# Nanobody changes against a Caulobacter response regulator

The target is a two-component system response regulator from Caulobacter vibrioides.

Target sequence: MPPAVIAVIDDDALVRAAIASLIRSYDYQTIVFASAAEFLATPPEAVSCIVSDLQMPELTGLDLARALHAADGPPLILMTAHSTPSARQDAADAGVRAVLEKPLDPEVLVAVIRDAITDRA

Starting nanobody, numbered sequentially: QVQLQESGGGTVQPGGSLKLSCSAAPESGVILLAMGWFRQAPGQEREFVAGILLVIPASYYADSVKGRFTISRDNAMNAVYLQMNSVKAEDTAVYYCAAVVIPPGGGARYVAAYWGQGTQVTVSS

Predicted structure:
């Protein structure tokens, strides 16, 4: 059976590659995107979870989260270098599964991904 | 699971304007997440032009068209338009409408894309 596919969205190429490599080391498949627009342009056939940077040009990770939440789409996890109380509140209102601060703790990231996929609702 | 129909292509002079339309006919239970426009010039890869989220209002653009093109939707939310102003020779391409959807429920939730047949835009003096 193919492993779950995790989409990784980050406009920083080095960060994007590092996060994808980390997720793959826990036996997930990844597909990477430089922007939310790119993800929407060529969405993978099946995505179990999306890990997206918060701050990106044009369409932010929060914009994407709001749209997916309203459409009952796949779960989304946000990453940010700088978390504020207002950003955390906006993420909660958008149905975001977790907000993780960079640099990411590998065990925390994987635990949050696993929980999002299994959906403990 | 979505049929898309583009219209409005044609020939336009540099500096002129043209409006493209795309209507979507989704099957029952399909949720339209976003619609947008892509283009492909001969010998080049298809590139993003503009998109709009349909569930919440947000439009986004490629750098090459910002300030010149505007994407909009009608009140029924099953059609989008691309207003092309101040067109340049490099805007010559086949323009494809795309829709991003969440297919009807059941198993794993996922995002899928559907494409129109394309409409030619030619910018020539």
């Amino acid at each position: 059976m193919p492993p779950a596919v995790i989409a990784v969205i980050d406009d920083d190429a080095l960060v994007r590659a590092a996060i994808a490599s980390l997720i793959r080391s826990y036996d997930y498949q990844t597909i990477v995107f430089a922007s939310a627009a790119e993800f929407l342009a060529t969405p993978p056939e099946a995505v179990s979870c999306i890990v997206s940077d918060l701050q990106m040009p044009e369409l932010t990770g929060l914009d994407l989260a709001r749209a997916l939440h309203a459409a009952d789409g796949p779960p989304l996890i946000l990453m940010t270098a700088h978390s504020t109380p207002s950003a955390r509140q906006d993420a909660a209102d958008a149905g975001v599964r977790a907000v993780l601060e960079k640099p990411l703790d590998p065990e925390v990231l994987v635990a949050v991904i696993r929980d999002a996929i299994t959906d403990r609702a | 699971q979505v049929q898309l129909q583009e219209s409005g292509g044609g020939t336009v002079q540099p500096g002129g304007s043209l409006k493209l339309s795309c209507s979507a006919a989704p099957e029952s239970g399909v949720i339209l997440l976003a619609m947008g426009w892509f283009r492909q010039a001969p010998g080049q890869e298809r590139e993003f032009v503009a998109g709009i989220l349909l569930v919440i209002p947000a439009s986004y653009y490629a750098d090459s068209v910002k300030g010149r093109f505007t994407i909009s939707r009608d009140n029924a939310m099953n059609a989008v338009y691309l207003q092309m102003n101040s067109v340049k020779a490099e805007d010559t391409a086949v323009y494809y409408c795309a829709a991003v959807v969440i297919p009807p429920g059941g198993g794993a939730r996922y995002v899928a894309a559907y494409w129109g047949q394309g409409t030619q835009v030619t910018v020539s003096s």

All structures and outcomes here are computer predictions, so real binding may differ.

## CDR1 and CDR2 against the target helices

The first candidate combines L33->R and Y60->G and scores below the starting design, which remains the reference. L33 in CDR1 lies against target A67 and L68, and Y60 in CDR2 covers target A37 and L59. With the changes, the model cannot place the nanobody reliably. A charge on a nonpolar patch and a missing aromatic ring are both plausible causes.

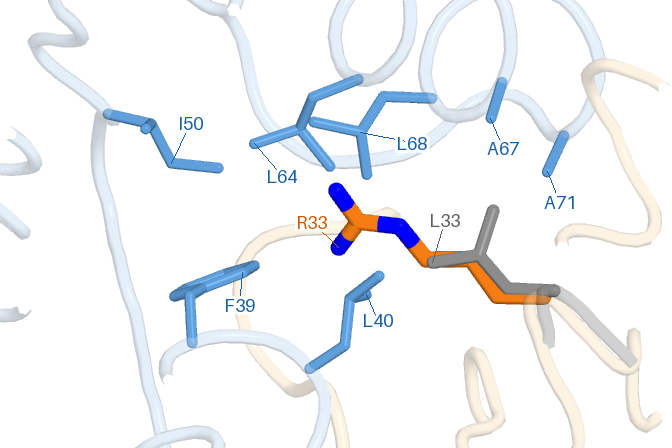
L33->R overlaid on the earlier pose near target L40, A67 and L68, with the old side chain gray, the new one orange and target residues blue. Only one of the repeated predictions is pictured each time, with dashes for its possible hydrogen bonds; the text counts only contacts that most of the models share.

I31->T in CDR1 scores above the reference and replaces it. The smaller, more polar threonine touches target A71 just as isoleucine does, while binder V111 picks up target F39. A subtle reseating may be responsible, since the local contact explains little.

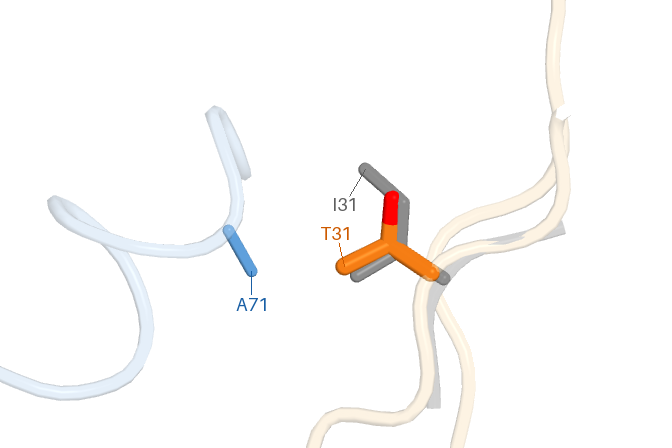
I31->T beside target A71.

Y60->R with Y110->E scores far below the reference. The tyrosines rest on target A37 and L59 (Y60) and A46 (Y110, in CDR3), and without them no dependable complex emerges. Both changes put charge against nonpolar side chains, though their effects cannot be separated.

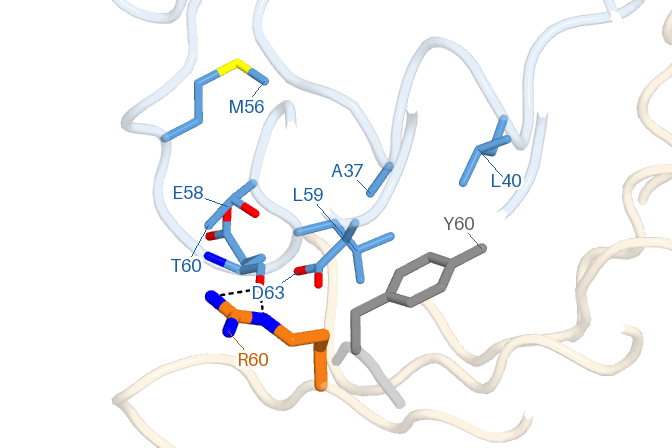
Y60->R near target A37, L40, E58 and L59.

## CDR3 along the target loops, and nearby CDR2

G107->W and R109->Y, both in CDR3, score about level with the reference and are not kept. W107 retains the backbone hydrogen bond to target R120 and reaches target M1. Y109 gives up arginine's salt bridge to target D72, but extends the packing to P75 and R120 and pairs its backbone with V47. Binder I102 and V111 lose their contacts with target G73 and F39, so gains and losses may cancel.

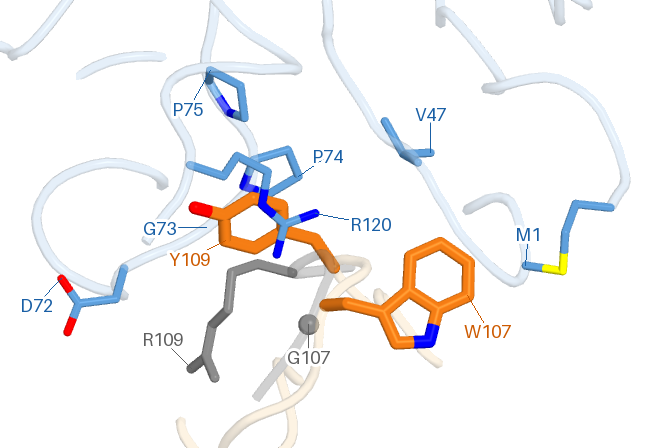
G107->W and R109->Y with target M1, V47, D72, P75 and R120.

A58->V in CDR2 plus A113->Q in CDR3 scores above the reference, and both carry forward. A58 only grazes target L59, whereas valine settles against L59 and target D63. Q113 preserves alanine's contact with target P43 and adds a hydrogen bond to the A41 backbone. Binder Y60 also reaches target L40, and the nanobody's own D63 no longer sits close to the similarly charged target E58. Either change could account for the gain.

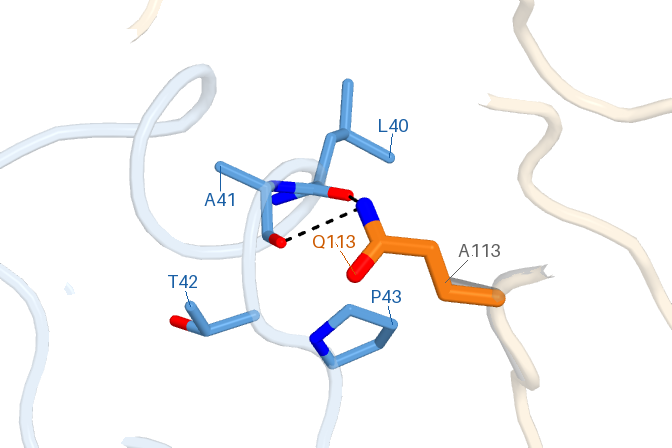
A113->Q beside target A41 and P43.

The candidate with V111->W scores far below the reference. In CDR3, valine sits against target P43 and P74, but the tryptophan version has no trustworthy placement. The indole is probably too bulky for the space by those prolines.

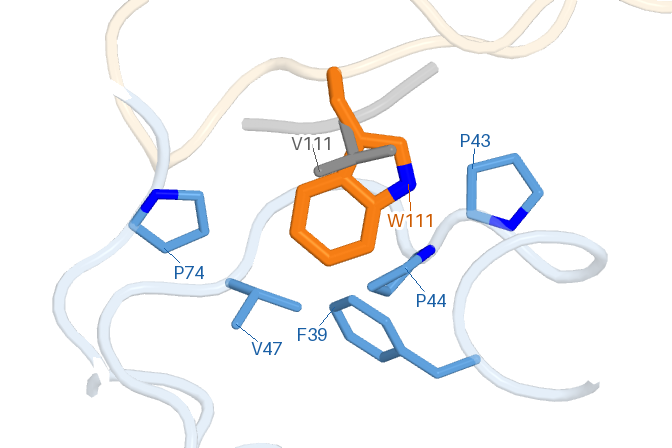
V111->W among target F39, P43 and P74.

T31->I with R109->F scores roughly even with the reference, which stays. Position 31 contacts target A71 either way. Like the earlier tyrosine, F109 trades the salt bridge to target D72 for packing on P75 and R120 and a backbone bond with V47. A positive charge at 109 therefore appears dispensable when a ring takes its place.

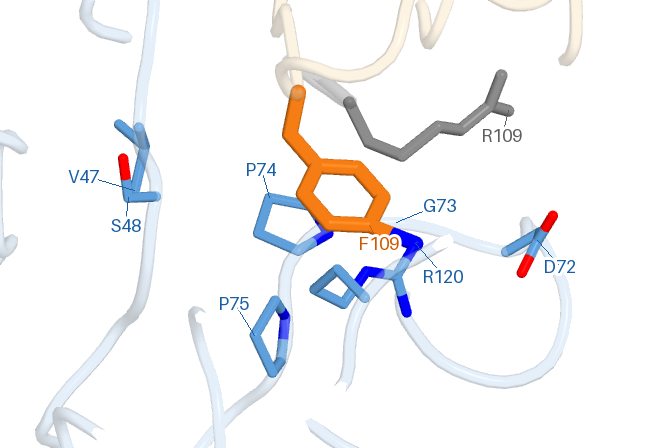
R109->F near target V47, D72, P75 and R120.

Pairing R109->D with Q113->L scores far below the reference, and no convincing binding arrangement is predicted. Aspartate would bring negative charge toward target D72, arginine's former partner, while leucine cannot make glutamine's side-chain hydrogen bond to target A41. Either could hurt.

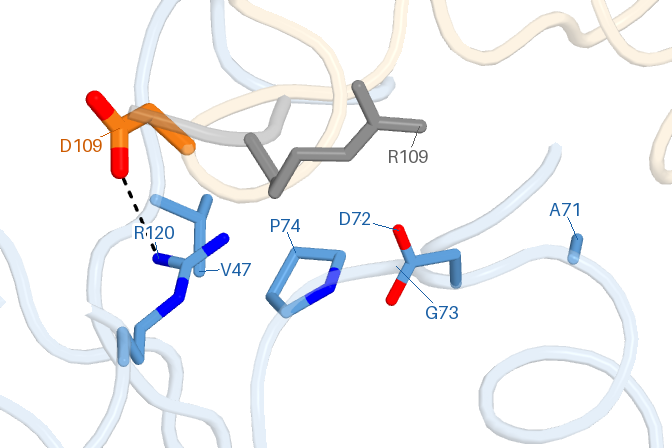
R109->D near target D72, G73 and R120.

I102->Y in CDR3 also scores far below the reference. Isoleucine rests on target G73, and with tyrosine the model cannot settle on a complex. Packing against glycine means approaching the backbone closely, which likely leaves little room for a ring.

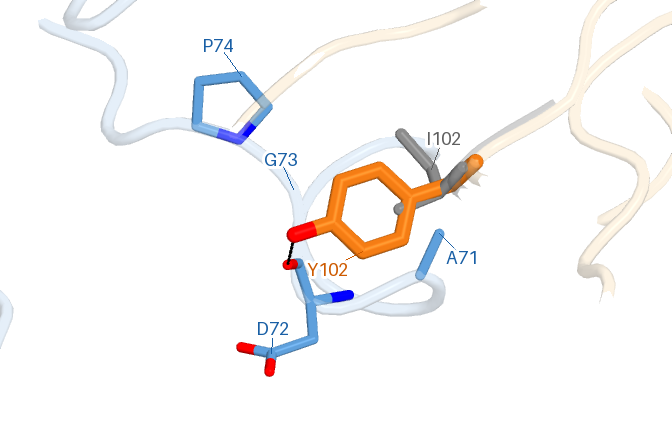
I102->Y beside target A71, G73 and P74.

## CDR2 around target L59

S59->G in CDR2 scores above the reference and is adopted. Neither residue makes lasting contact with the target, and neighboring V58 actually loses its contact with target D63. The contacts do not explain this gain, though glycine might let the loop adopt a more comfortable shape.

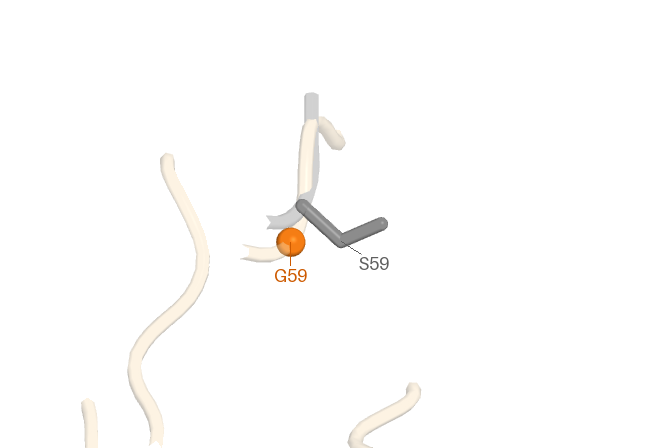
S59->G, with no target residue close enough to draw.

With L53->I in CDR2, the candidate scores below the reference. Leucine spans target L59, D63 and A67. Isoleucine keeps L59 and A67 and touches L40, but loses D63, while binder I102 gains target A71. Since both residues are equally large and nonpolar, branching nearer the backbone presumably makes for a poorer fit.

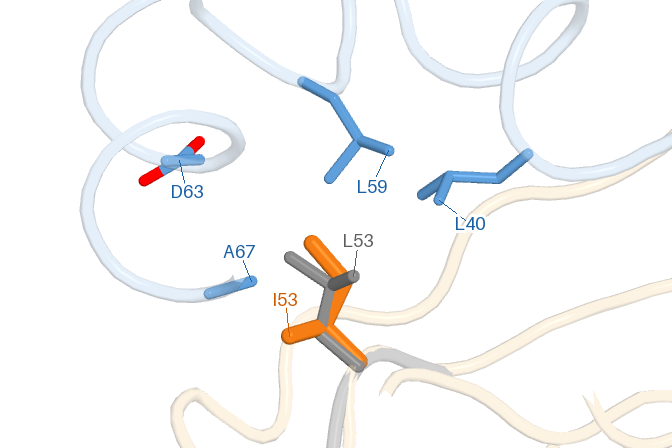
L53->I among target L40, L59, D63 and A67.

## CDR3 near target P74

Together, I102->V and V111->L score above the reference and take its place. V102 holds target G73 and adds A71. L111 keeps target P43 and P74 and extends to F39, although binder Y110 loses target E45. Trimming one aliphatic side chain while lengthening the other seems to improve the fit, but neither earns the credit alone.

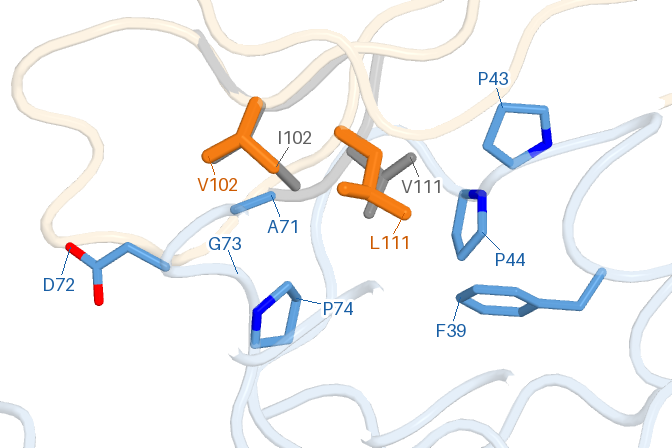
I102->V and V111->L with target F39, P43, A71, G73 and P74.

V102->M scores below this new reference. Methionine retains target A71 and G73 and stretches to P74, but binder L111 loses that same proline. The longer side chain may simply crowd out its neighbor, which agrees with tyrosine's poor showing at 102.

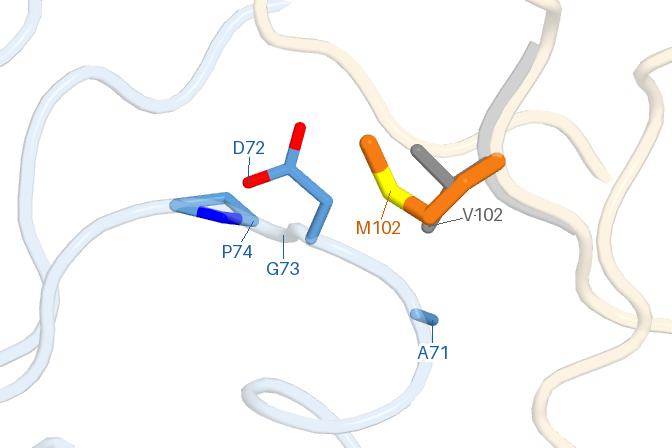
V102->M beside target A71, G73 and P74.

## The margins of CDR2 and CDR3

I56->L in CDR2 scores about the same as the reference and is set aside. Leucine keeps the contact with target R66 and adds target D63. Binder R109 also regains its salt bridge to target D72, which the reference by now lacks. These extra contacts bring no clear benefit.

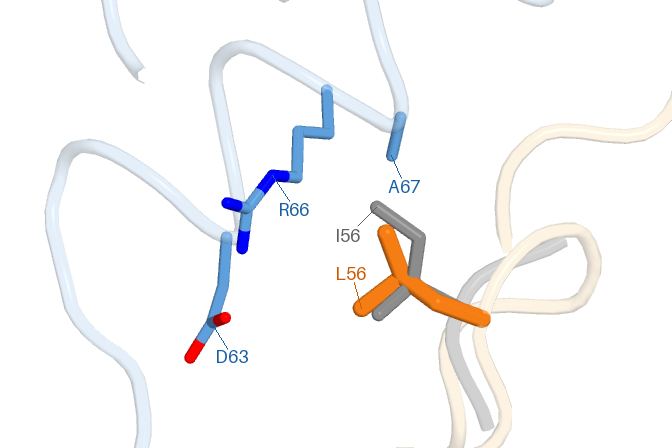
I56->L near target D63, R66 and A67.

L54->I in CDR2 with A108->R in CDR3 scores above the reference, and both are retained. Position 54 has no consistent target contact before or after, and neither does A108. R108, however, forms a salt bridge with target D72 and a hydrogen bond to the A121 backbone, despite lying near the positive R97. Binder L111 also gains a backbone bond with target E45. The arginine offers the more visible explanation, but I54 could contribute indirectly.

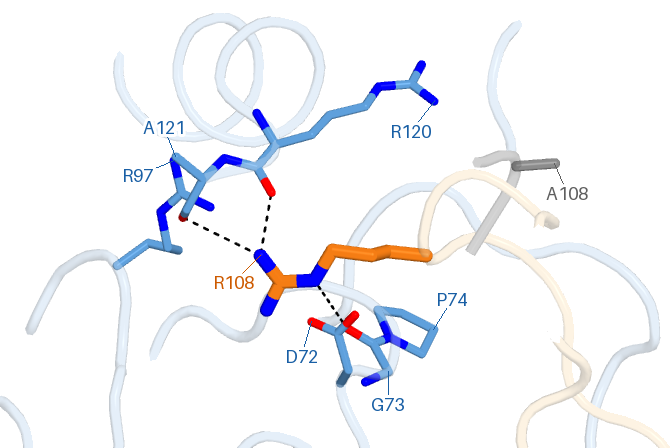
A108->R near target D72, R97 and A121, with the old binder overlaid on the new pose.

P104->R and Y110->D, both in CDR3, score on a par with the reference, so it stands. Position 104 stays clear of the target. Y110 leans on target A46, while aspartate merely brushes E45, A46, V47 and R120. Binder R108 loses its bridge to target D72 but also escapes R97, perhaps an even trade. The ring at 110 does not look essential.

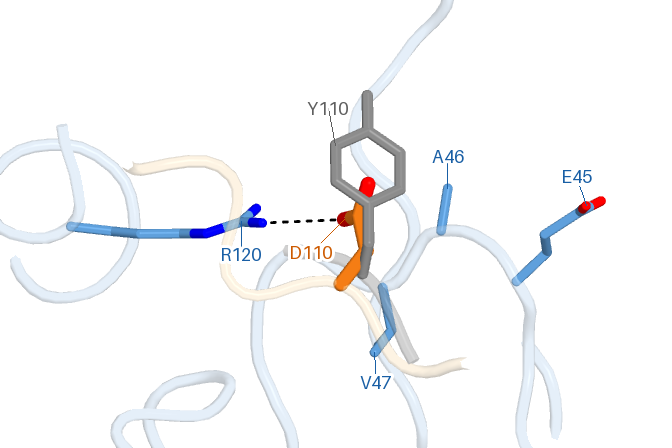
Y110->D near target E45, A46, V47 and R120.

L53->I with Y60->P scores far below the reference. I53 again loses target D63, and P60 keeps target A37 and L40 but no longer covers L59. The nanobody shifts on the target, and R108 parts from target D72. L53->I is already unfavorable alone, and proline probably adds to the damage by removing the ring and constraining the backbone.

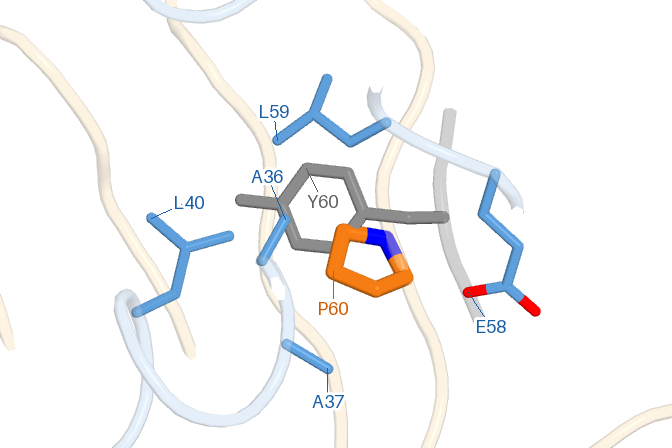
Y60->P near target A37, L40 and L59.

## What the target favors

The best design is the reference established by L54->I and A108->R. It also carries I31->T, A58->V, S59->G, I102->V, V111->L and A113->Q, and it scores far above the start with a confidently predicted interface.

Final sequence: QVQLQESGGGTVQPGGSLKLSCSAAPESGVTLLAMGWFRQAPGQEREFVAGILIVIPVGYYADSVKGRFTISRDNAMNAVYLQMNSVKAEDTAVYYCAAVVVPPGGGRRYLAQYWGQGTQVTVSS

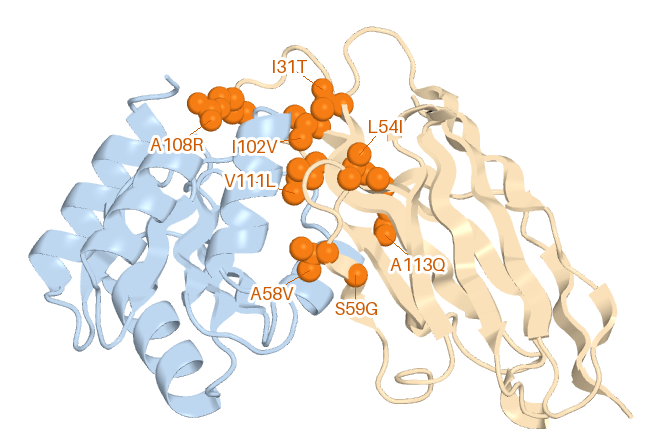
The final complex, with the target pale blue, the binder pale orange and side chains that differ from the start as orange spheres.

The predictions favor nonpolar coverage of target A37, L40, L59, A67 and L68, shared among binder L33, L53, V58 and Y60. Leucine suits 53 better than isoleucine, and every candidate replacing Y60 scores lower, although always alongside another change. In CDR3, they favor a compact valine at 102 against target A71 and G73, and a medium-sized leucine at 111 against F39, P43 and P74.

Around that core, the preferred design has threonine at 31, glycine at 59 and polar side chains with specific partners. Q113 bonds to the target A41 backbone, and R108 pairs with target D72, as framework K66 does with target E58. Position 109 tolerates arginine or an aromatic ring.

The predictions argue against long or aromatic residues at 102 and tryptophan at 111. With less certainty, they also discourage arginine at 33 or 60, and aspartate at 109 or leucine at 113. Extra contacts alone do not reliably improve predicted binding, so side-chain size and shape deserve the closest attention.